Editing an antibody against a prophage protein

The target is a prophage protein from Enterobacterales, or possibly one domain of it. Its site is a mostly helical surface where hydrophobic side chains lie among charged and polar ones.

The target sequence is: MDKLTPCEVADVLFNLSRMLEVAQMLICDPEGEDIGYELLGFAQQRAAKAANNIEGVNYARTAA

The starting antibody Fv is: VH: DVQLQESGPGLVKPSQSLSLTCSVTGYSILIEHMDSWIRQFPGNKLEWMGYILGESYTKFNPSLKSRFSITRDTSKNQFFLKLNSVTTEDTATYYCTRLEISLRAIAFWGQGTSVTVSS VL: DIQLTQTTSSLSASLGDRVTISCRASQDISRNLNWYQQKPDGTVKLLIYYSSRLHSGVPSRFTASGSGRDYSLAISNLEQEDIATYFCQQSSNLPLTFGGGTKLEIK

Backbone model:
């Protein structure tokens, strides 16, 4: 089980916020609405997965 | 590891259509992947040509004036370039690329394929 | 279209040096600026995204900063494998655009 370091958590959160911005833009585009909602659901799944990976002690995965 | 590989003809005559294939290995297409084509002209200038997201959501560089299209076959993990009515000014190295929306950056580049448009 | 200007087209430096490469946008791009390395054989990889964020697997001797219109990439402790051309690229507006590149040579 690979756990996220604090820096990796910060990167994941930032990347999710950027993905959500694109999802909002797509939802506002009539041609992009369906794919915008799919991207929103994908972002939700990524957030849930990340939350499960930061719980507990994590000594691994701090390679430069 | 993810790898992108361009394939197609290296020489095309003026007024014909250029068709290239990008084959992706090591990772299946995800909803956050914008597959795109970028070309590099002699003299090193890079030009983004356009991207495809999902099955059919596309955006193109206006400089290509609807000569350009991208399509995608997710079952084969491939995407395609078609550029109609080529001229010698389309001579370039063509890269297939994968932009990750989460980074808003091109995380994966193919090795590039040289295309010359000449009589 | 947003133009990106890399005023230095080529740069020569010694192993172990620190160099800085500049990129200036024709308008505010709100940190939506990426840096790529193109090796002499034509292979390209992402170094930096969103002005200053290091892409996975990139050595920490690459750093970058900037906001508004002005951005820079710095490379510390230059190594032989750093011989490459460096491009900035903006993702603020379509069409996506690139700078003209800065070729780095090591004496």
């Amino acid at each position: 089980m690979d756990k996220l370091t604090p820096c990796e958590v910060a990167d994941v959160l930032f990347n999710l916020s950027r993905m959500l911005e694109v999802a909002q833009m797509l939802i506002c585009d009539p041609e992009g609405e369906d794919i915008g909602y799919e991207l929103l659901g994908f972002a939700q799944q990524r957030a849930a997965k990340a939350a499960n990976n930061i719980e507990g002690v994590n000594y691994a995965r701090t390679a430069a | 590891d993810v790898q992108l590989q361009e394939s197609g003809p290296g020489l095309v005559k003026p007024s014909q259509s250029l068709s290239l294939t990008c084959s992706v290995t090591g990772y299946s297409i995800l909803i956050e992947h914008m597959d795109s084509w970028i070309r590099q002209f002699p003299g090193n200038k890079l030009e983004w040509m356009g991207y495809i997201l999902g099955e059919s959501y596309t955006k193109f560089n206006p400089s290509l004036k609807s000569r350009f299209s991208i399509t995608r076959d997710t079952s084969k993990n491939q995407f395609f370039l078609k550029l109609n009515s080529v001229t010698t000014e389309d001579t370039a190295t063509y890269y297939c690329t994968r932009l990750e929306i989460s980074l808003r950056a091109i995380a994966f580049w193919g090795q590039g394929t040289s295309v010359t448009v000449s009589s | 279209d947003i133009q990106l200007t890399q005023t230095t087209s080529s740069l020569s430096a010694s192993l172990g040096d620190r160099v800085t490469i500049s990129c200036r946008a024709s308008q505010d791009i709100s940190r939506n600026l990426n840096w790529y390395q193109q090796k002499p054989d034509g292979t390209v990889k992402l170094l930096i995204y969103y002005s200053s964020r290091l892409h996975s697997g990139v050595p920490s001797r690459f750093t970058a900063s900037g906001s508004g219109r002005d951005y820079s990439l710095a490379i510390s402790n230059l190594e032989q494998e750093d011989i490459a051309t460096y491009f900035c690229q903006q993702s603020s507006n379509l069409p996506l655009t690139f700078g003209g590149g800065t070729k780095l040579e090591i004496k």

Antibody residues carry H: for the heavy chain or L: for the light chain, and residues without a prefix belong to the target. Numbering runs sequentially along each chain. All structures and outcomes here are computed, and only experiments could confirm them.

In the starting model, CDR-H1 lies against Ile35, Glu38, Leu39 and Phe42, while CDR-H2 covers Leu26 and the loop residue Asp29. CDR-H3 runs along the stretch from Asn15 to Val22, and the light chain meets Asp11, Phe14 and Arg18. Each variant is compared with the working design, the best so far.

What happens with H:Ile31Asn + L:Tyr49Asn? Predicted binding is essentially unchanged, so the starting design stays. In CDR-H1, H:Ile31 rests against Ile35, Glu38, Leu39 and Phe42, whereas asparagine touches Ile35 and hydrogen bonds to Glu38. The framework edit removes only glancing contacts with Phe14 and Asn15. Nearby CDR-H1 packing also thins, while L:Arg53 gains a hydrogen bond to Asn15, so polar gains may offset hydrophobic losses.

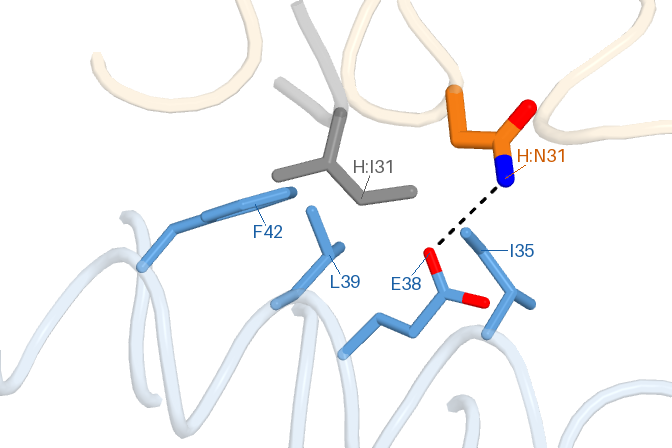
H:Ile31Asn is shown with the old side chain in gray, the new one in orange, and target Ile35, Glu38, Leu39 and Phe42 in blue. Each close-up shows one of several predicted models, with close polar atoms joined by dashes; the text counts only contacts that most of the models share.

How does H:Leu103Val + L:Arg53Asn fare? It ranks worse. L:Arg53 in CDR-L2 forms a salt bridge with Asp11 and lies against Phe14, and the shorter asparagine holds neither. H:Leu30 also loses Phe42, while CDR-H3 position H:103 only grazes Asn15 with either side chain. The cost cannot be assigned to one edit.

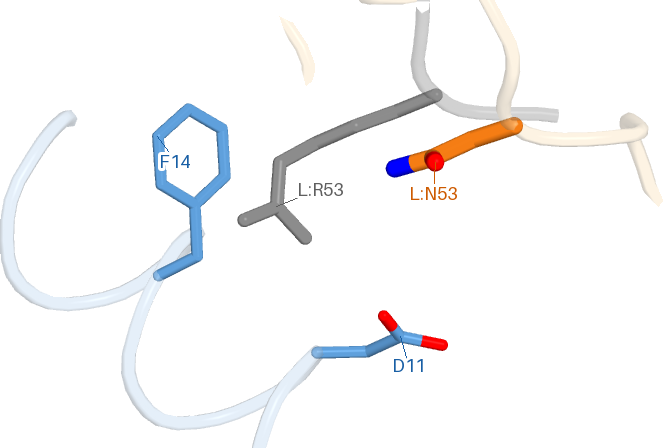
L:Arg53Asn is shown with target Asp11 and Phe14.

What should we expect of H:Tyr57Lys + L:Arg53Tyr? Predicted binding is far weaker. H:Tyr57 in CDR-H2 spreads across Leu26, Asp29, Glu31 and Gly32 and hydrogen bonds to Asp29. Lysine might seem suited to these acidic neighbours, but it lacks the broad ring, and the other edit removes the charge facing Asp11. The variant cannot be placed reliably on the target, so its new contacts are unknown.

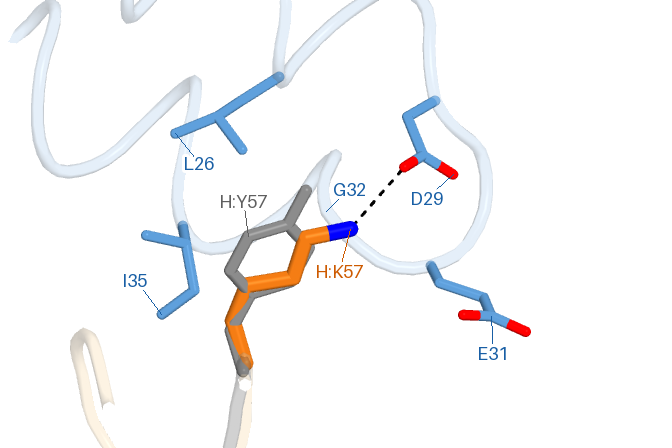
H:Tyr57Lys is shown with target Leu26, Asp29, Glu31, Gly32 and Ile35.

Where does H:Glu32Leu + H:Ser102Ala + L:Ser30Arg take us? It is predicted to stabilize the complex, and it becomes the working design. Leucine at H:32 in CDR-H1 keeps Phe42 but gives up Met19 and the salt bridge to Arg46. Alanine at H:102 in CDR-H3 touches Asn15 as serine does, and L:30 in CDR-L1 has no lasting contact either way. H:Ile29 takes over from H:Leu30 against Phe42, and H:Ile31 loses Leu39. Leucine may suit an aromatic neighbour, but these contacts do not clearly explain the gain.

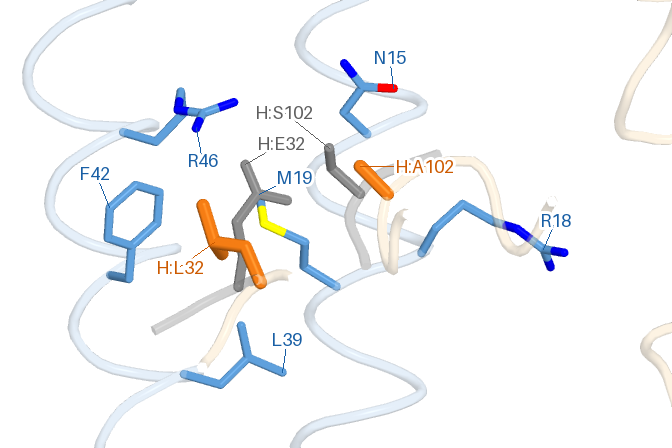
H:Glu32Leu + H:Ser102Ala is shown with target Asn15, Met19, Phe42 and Arg46.

What comes of H:Leu32Tyr + H:Gly54Ile + L:Arg53Val? This variant ranks far worse, and its modelled placement is too uncertain to read. Beforehand, H:Leu32 touches Phe42, H:Gly54 in CDR-H2 skims Ile35, and L:Arg53 pairs with Asp11. Larger heavy-chain residues could crowd the site, and replacing glycine could strain its loop, but both ideas are conjecture.

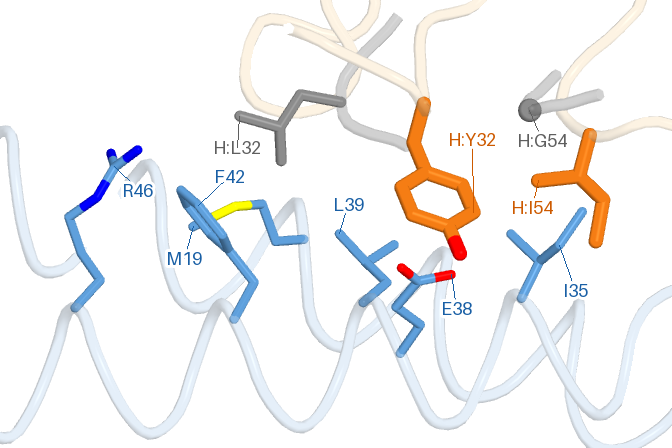
H:Leu32Tyr + H:Gly54Ile is overlaid on the earlier design's pose, beside target Ile35, Leu39 and Phe42.

And H:Ile31His + H:Leu32Met + L:Tyr49Val? Predicted binding is reduced. Histidine keeps the contact with Glu38, adds a hydrogen bond to it and reaches Ile35, while L:49 still touches Phe14. Methionine lies on Ile35, Glu38 and Leu39 instead of Phe42, which H:Ile29 also leaves. The new contacts may be poor compensation for uncovering that aromatic ring.

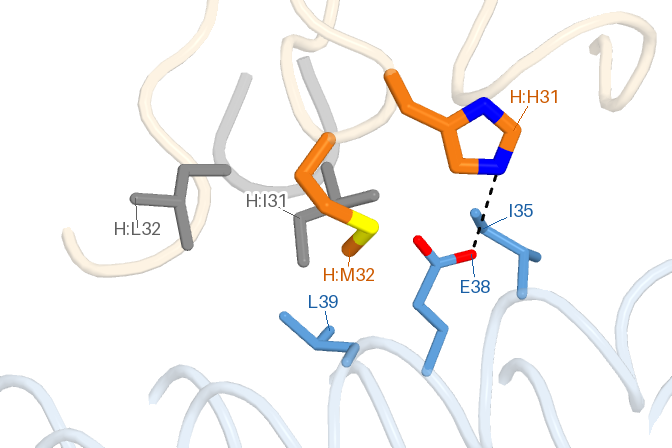
H:Ile31His + H:Leu32Met is shown near target Ile35, Glu38 and Leu39, with the old binder overlaid on the new pose.

How does the complex respond to H:Ala102Phe + L:Arg53Lys? The pair is predicted to destabilize it. Phenylalanine touches Asn15 just as alanine does, finding no new partner for its bulk. Lysine retains Phe14 but loses the Asp11 salt bridge, so keeping a charge need not keep an interaction. Either edit could be responsible.

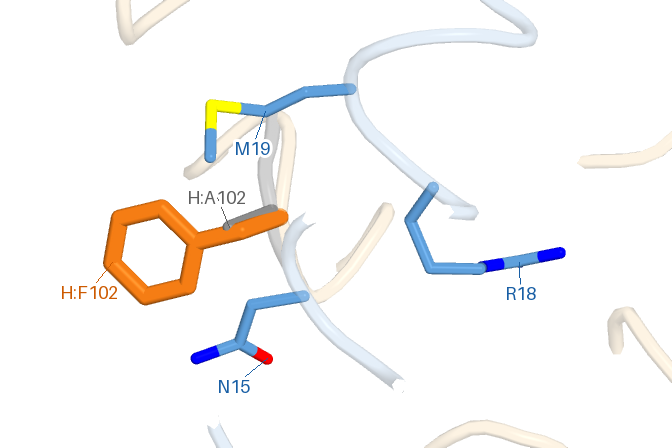
H:Ala102Phe is shown with target Asn15, Arg18 and Met19.

What about H:Ile29Asn + H:Leu103Ile? Predicted binding is improved, and both edits are carried forward. In CDR-H1, asparagine only brushes Phe42, where isoleucine sits against it. H:103 goes from no lasting contact to a light touch on Phe14 and Asn15, and H:Ile31 regains Ile35. The loops may settle more favorably, though such modest changes leave the cause open.

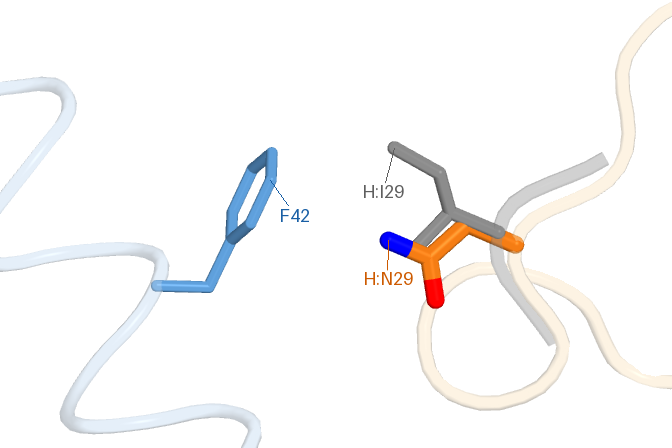
H:Ile29Asn is shown with target Phe42.

What if H:Leu32Glu + H:Ala102Ser restores two starting residues? The variant ranks about the same, and the working design keeps leucine and alanine. Glutamate holds Phe42 and recovers the Arg46 salt bridge. Serine preserves the packing and backbone hydrogen bond with Asn15 and adds Met19, while H:Ile31 gains Leu39 and Phe42. More contacts bring no clear benefit, perhaps because polar groups pay to shed water. This also cautions against crediting these two positions for the earlier gain.

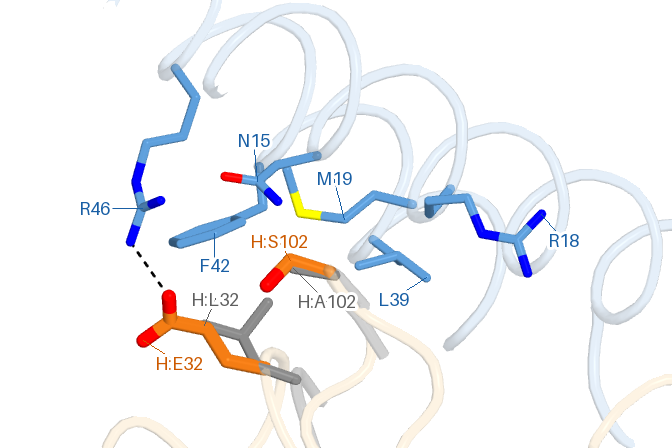
H:Leu32Glu + H:Ala102Ser is shown with target Asn15, Met19, Phe42 and Arg46.

What does H:Leu53Phe + H:Tyr57Lys + L:Arg53Val do? It is predicted to diminish binding sharply. In the working design, H:Leu53 and H:Tyr57 together cover Leu26 and Ile35, and L:Arg53 meets Asp11 and Phe14. No dependable arrangement emerges for the variant. Both variants with H:Tyr57Lys fall steeply, which suggests the tyrosine matters, although both also alter L:53.

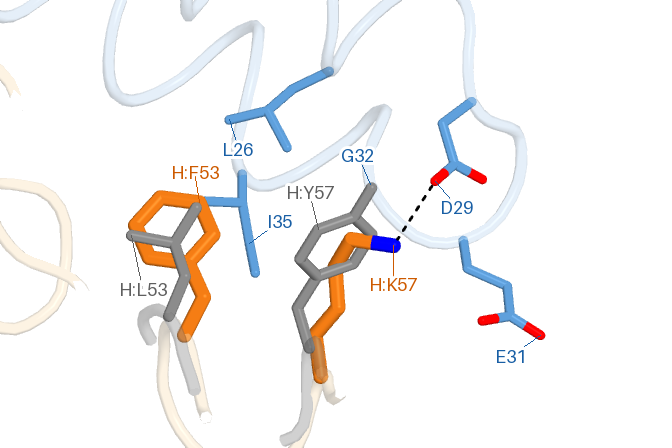
H:Leu53Phe + H:Tyr57Lys is shown with target Leu26, Asp29, Glu31, Gly32 and Ile35.

How does H:Ile101Phe compare? Predicted binding is weaker. This CDR-H3 isoleucine nestles among Met19, Val22 and Leu39, and phenylalanine keeps the latter two but loses Met19. With a single edit, the loss belongs to this position. Both residues are hydrophobic, so shape is the likely difference: a branched side chain seems to fit better than a flat ring.

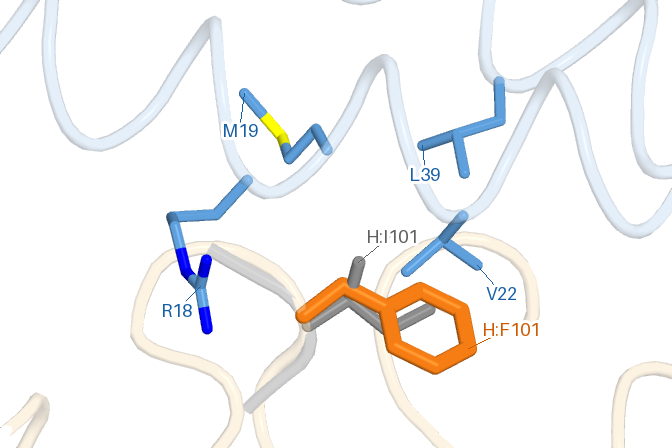
H:Ile101Phe is shown with target Arg18, Met19, Val22 and Leu39.

What follows from H:Leu53Phe + H:Arg104Tyr + L:Tyr50Phe? The combination ranks worse. H:53 still meets Leu26 and Ile35, and L:50 in CDR-L2 still meets Phe14 and Arg18. In CDR-H3, H:Arg104 lies against the similarly charged Arg18 and forms a salt bridge with Glu21, and tyrosine trades both for Val22. Any relief from repulsion is apparently outweighed, whether by lost contacts, awkward rings or the missing hydroxyl at L:50.

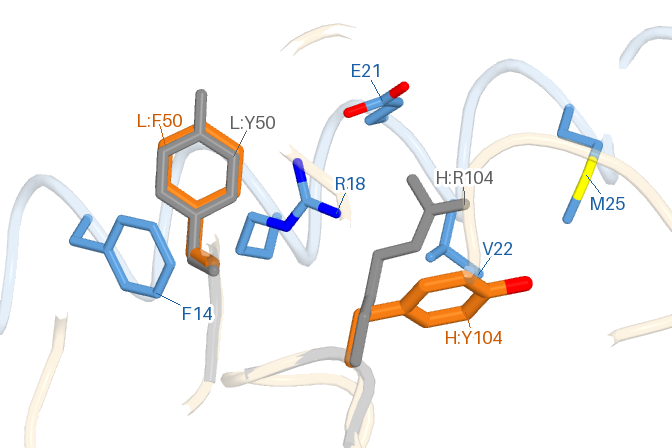
H:Arg104Tyr + L:Tyr50Phe is shown with target Phe14, Arg18, Glu21, Val22 and Met25.

What is the effect of H:Arg104Ile? It is predicted to boost binding and joins the working design. Isoleucine forfeits the Glu21 salt bridge but stays against Arg18 and adds Val22, while H:Ile31 picks up Phe42. The likely advantage is nonpolar packing on both Arg18 and Val22 without two positive charges side by side. Tyrosine, in the previous variant, covers Val22 alone.

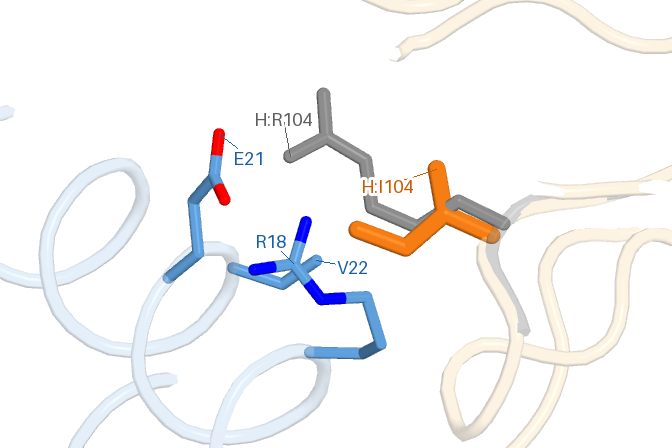
H:Arg104Ile is shown with target Arg18, Glu21 and Val22.

How does L:Arg31Asn turn out? Predicted binding is about the same, and the edit is not kept. Neither residue at this CDR-L1 position makes sustained contact with the target, which probably explains why removing the charge matters so little.

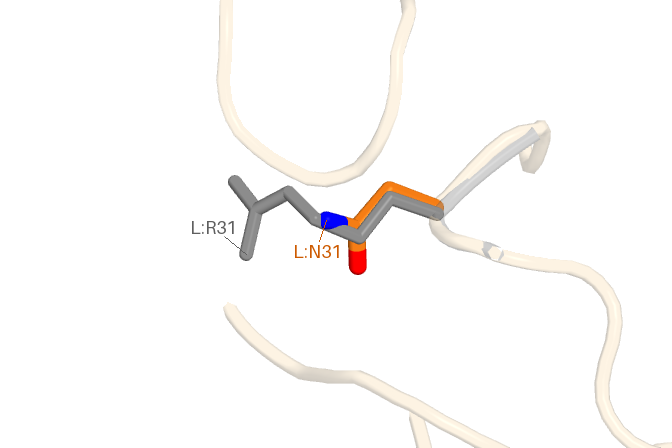
L:Arg31Asn is shown with no target residue near enough to draw.

Where does H:Ile106Met land? It ranks roughly level with the working design, which stays as it is. Although H:106 belongs to CDR-H3, neither the branched isoleucine nor the more flexible methionine engages the target consistently.

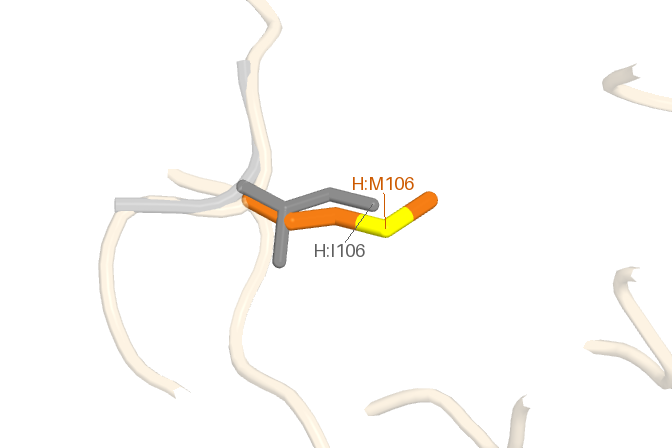
H:Ile106Met is shown with no target residue within drawing range.

What do we get from L:Asn32Asp + L:Ser51Ala? Predicted binding is effectively unchanged, and neither edit is retained. In CDR-L1, aspartate turns a hydrogen bond with Arg18 into a salt bridge, but also brings its negative charge close to Glu21. Attraction and repulsion may cancel. L:51 in CDR-L2 remains out of contact, and H:Ala102 gains Met19.

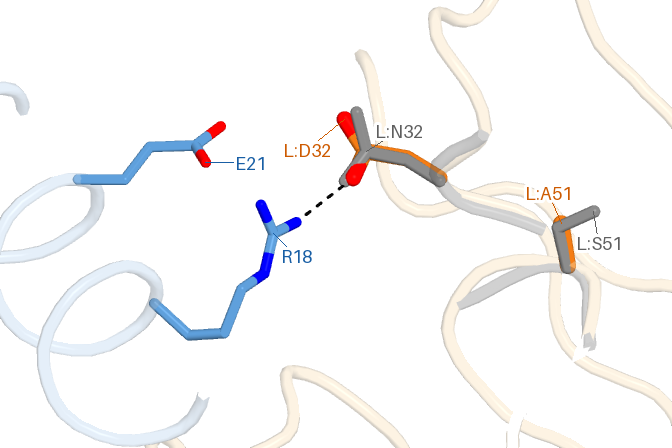
L:Asn32Asp + L:Ser51Ala is shown with target Arg18 and Glu21.

How about L:Arg30Lys + L:Arg53Tyr? It ranks about the same, leaving the working design in place. L:30 stays off the target, and tyrosine keeps Phe14 while dropping the Asp11 salt bridge. That bridge therefore looks dispensable here. The result also points toward H:Tyr57Lys in the earlier steep loss that includes L:Arg53Tyr, though the surrounding sequence differs.

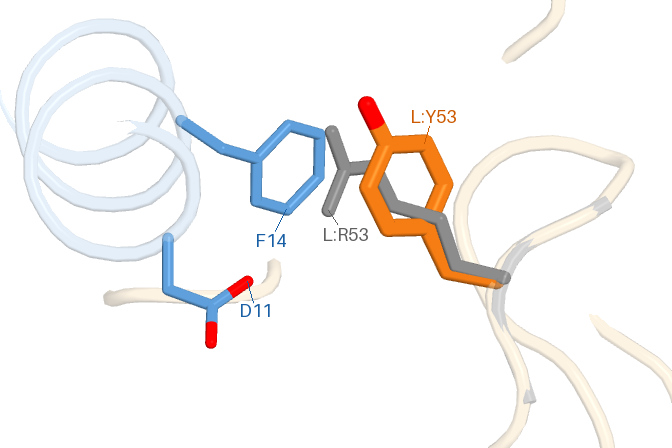
L:Arg53Tyr is shown with target Asp11 and Phe14.

What happens with H:Asn29Ser + H:Ile103Val? Predicted binding is reduced. In the working design, H:Asn29 now rests on Phe42 and H:Ile103 on Phe14. Serine loses its contact, and valine merely skims Phe14, Asn15 and Arg18. H:Ile31 also comes away from Ile35, Glu38 and Phe42, although H:Leu32 gains Ile35 and Leu39. The shorter side chains plausibly leave both target phenylalanines less well covered, but their separate effects are unknown.

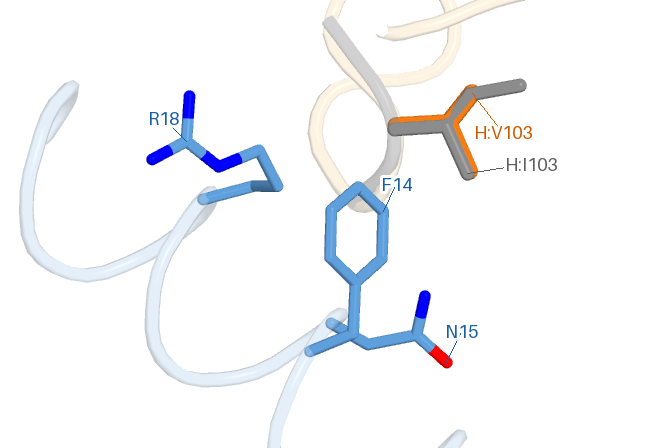
H:Ile103Val is shown with target Phe14, Asn15 and Arg18.

The best design overall carries H:Ile29Asn + H:Glu32Leu + H:Ser102Ala + H:Leu103Ile + H:Arg104Ile + L:Ser30Arg. It ranks far better than the start, and its interface is predicted with confidence.

Its sequence is: VH: DVQLQESGPGLVKPSQSLSLTCSVTGYSNLILHMDSWIRQFPGNKLEWMGYILGESYTKFNPSLKSRFSITRDTSKNQFFLKLNSVTTEDTATYYCTRLEIAIIAIAFWGQGTSVTVSS VL: DIQLTQTTSSLSASLGDRVTISCRASQDIRRNLNWYQQKPDGTVKLLIYYSSRLHSGVPSRFTASGSGRDYSLAISNLEQEDIATYFCQQSSNLPLTFGGGTKLEIK

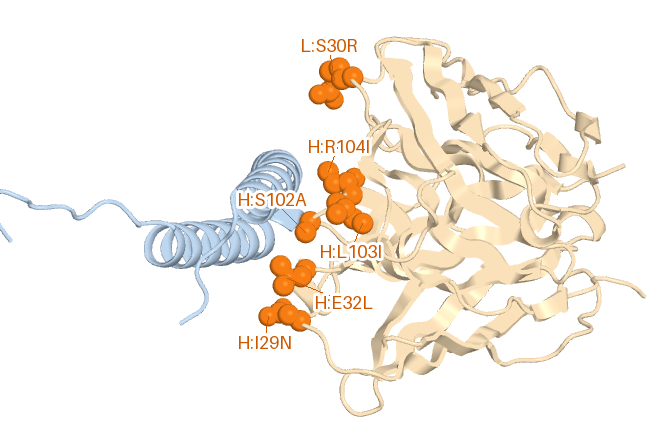
The final complex is shown with the target in pale blue, the binder in pale orange, and side chains that differ from the start as orange spheres.

So what does this target want from a binder? In CDR-H3, the predictions favor branched hydrophobic side chains: isoleucine at H:101 against Met19, Val22 and Leu39, and at H:104 against Arg18 and Val22. These preferences rest on single edits and are the clearest. Combined edits support isoleucine at H:103 beside Phe14 and a small residue, alanine or serine, at H:102 beside Asn15.

Elsewhere, the favored models keep Phe42 covered by H:Asn29, H:Ile31 and H:Leu32, with glutamate also tolerated at H:32. They retain H:Leu53 on Leu26 and Ile35, the ring and hydroxyl of H:Tyr57 around Asp29, and the salt bridge from H:Lys59 to Asp29, which no edit tests. The light chain supplies L:Tyr49 and L:Tyr50 against Phe14, arginine or tyrosine at L:53 on the same ring, and a polar partner for Arg18 at L:32.

The predictions argue against a positive charge at H:104, phenylalanine at H:101 and, less certainly, lysine at H:57, bulk at H:54 or H:102, and edits that uncover Phe14 or Phe42. On this surface, they favor well-fitted packing more consistently than an added salt bridge.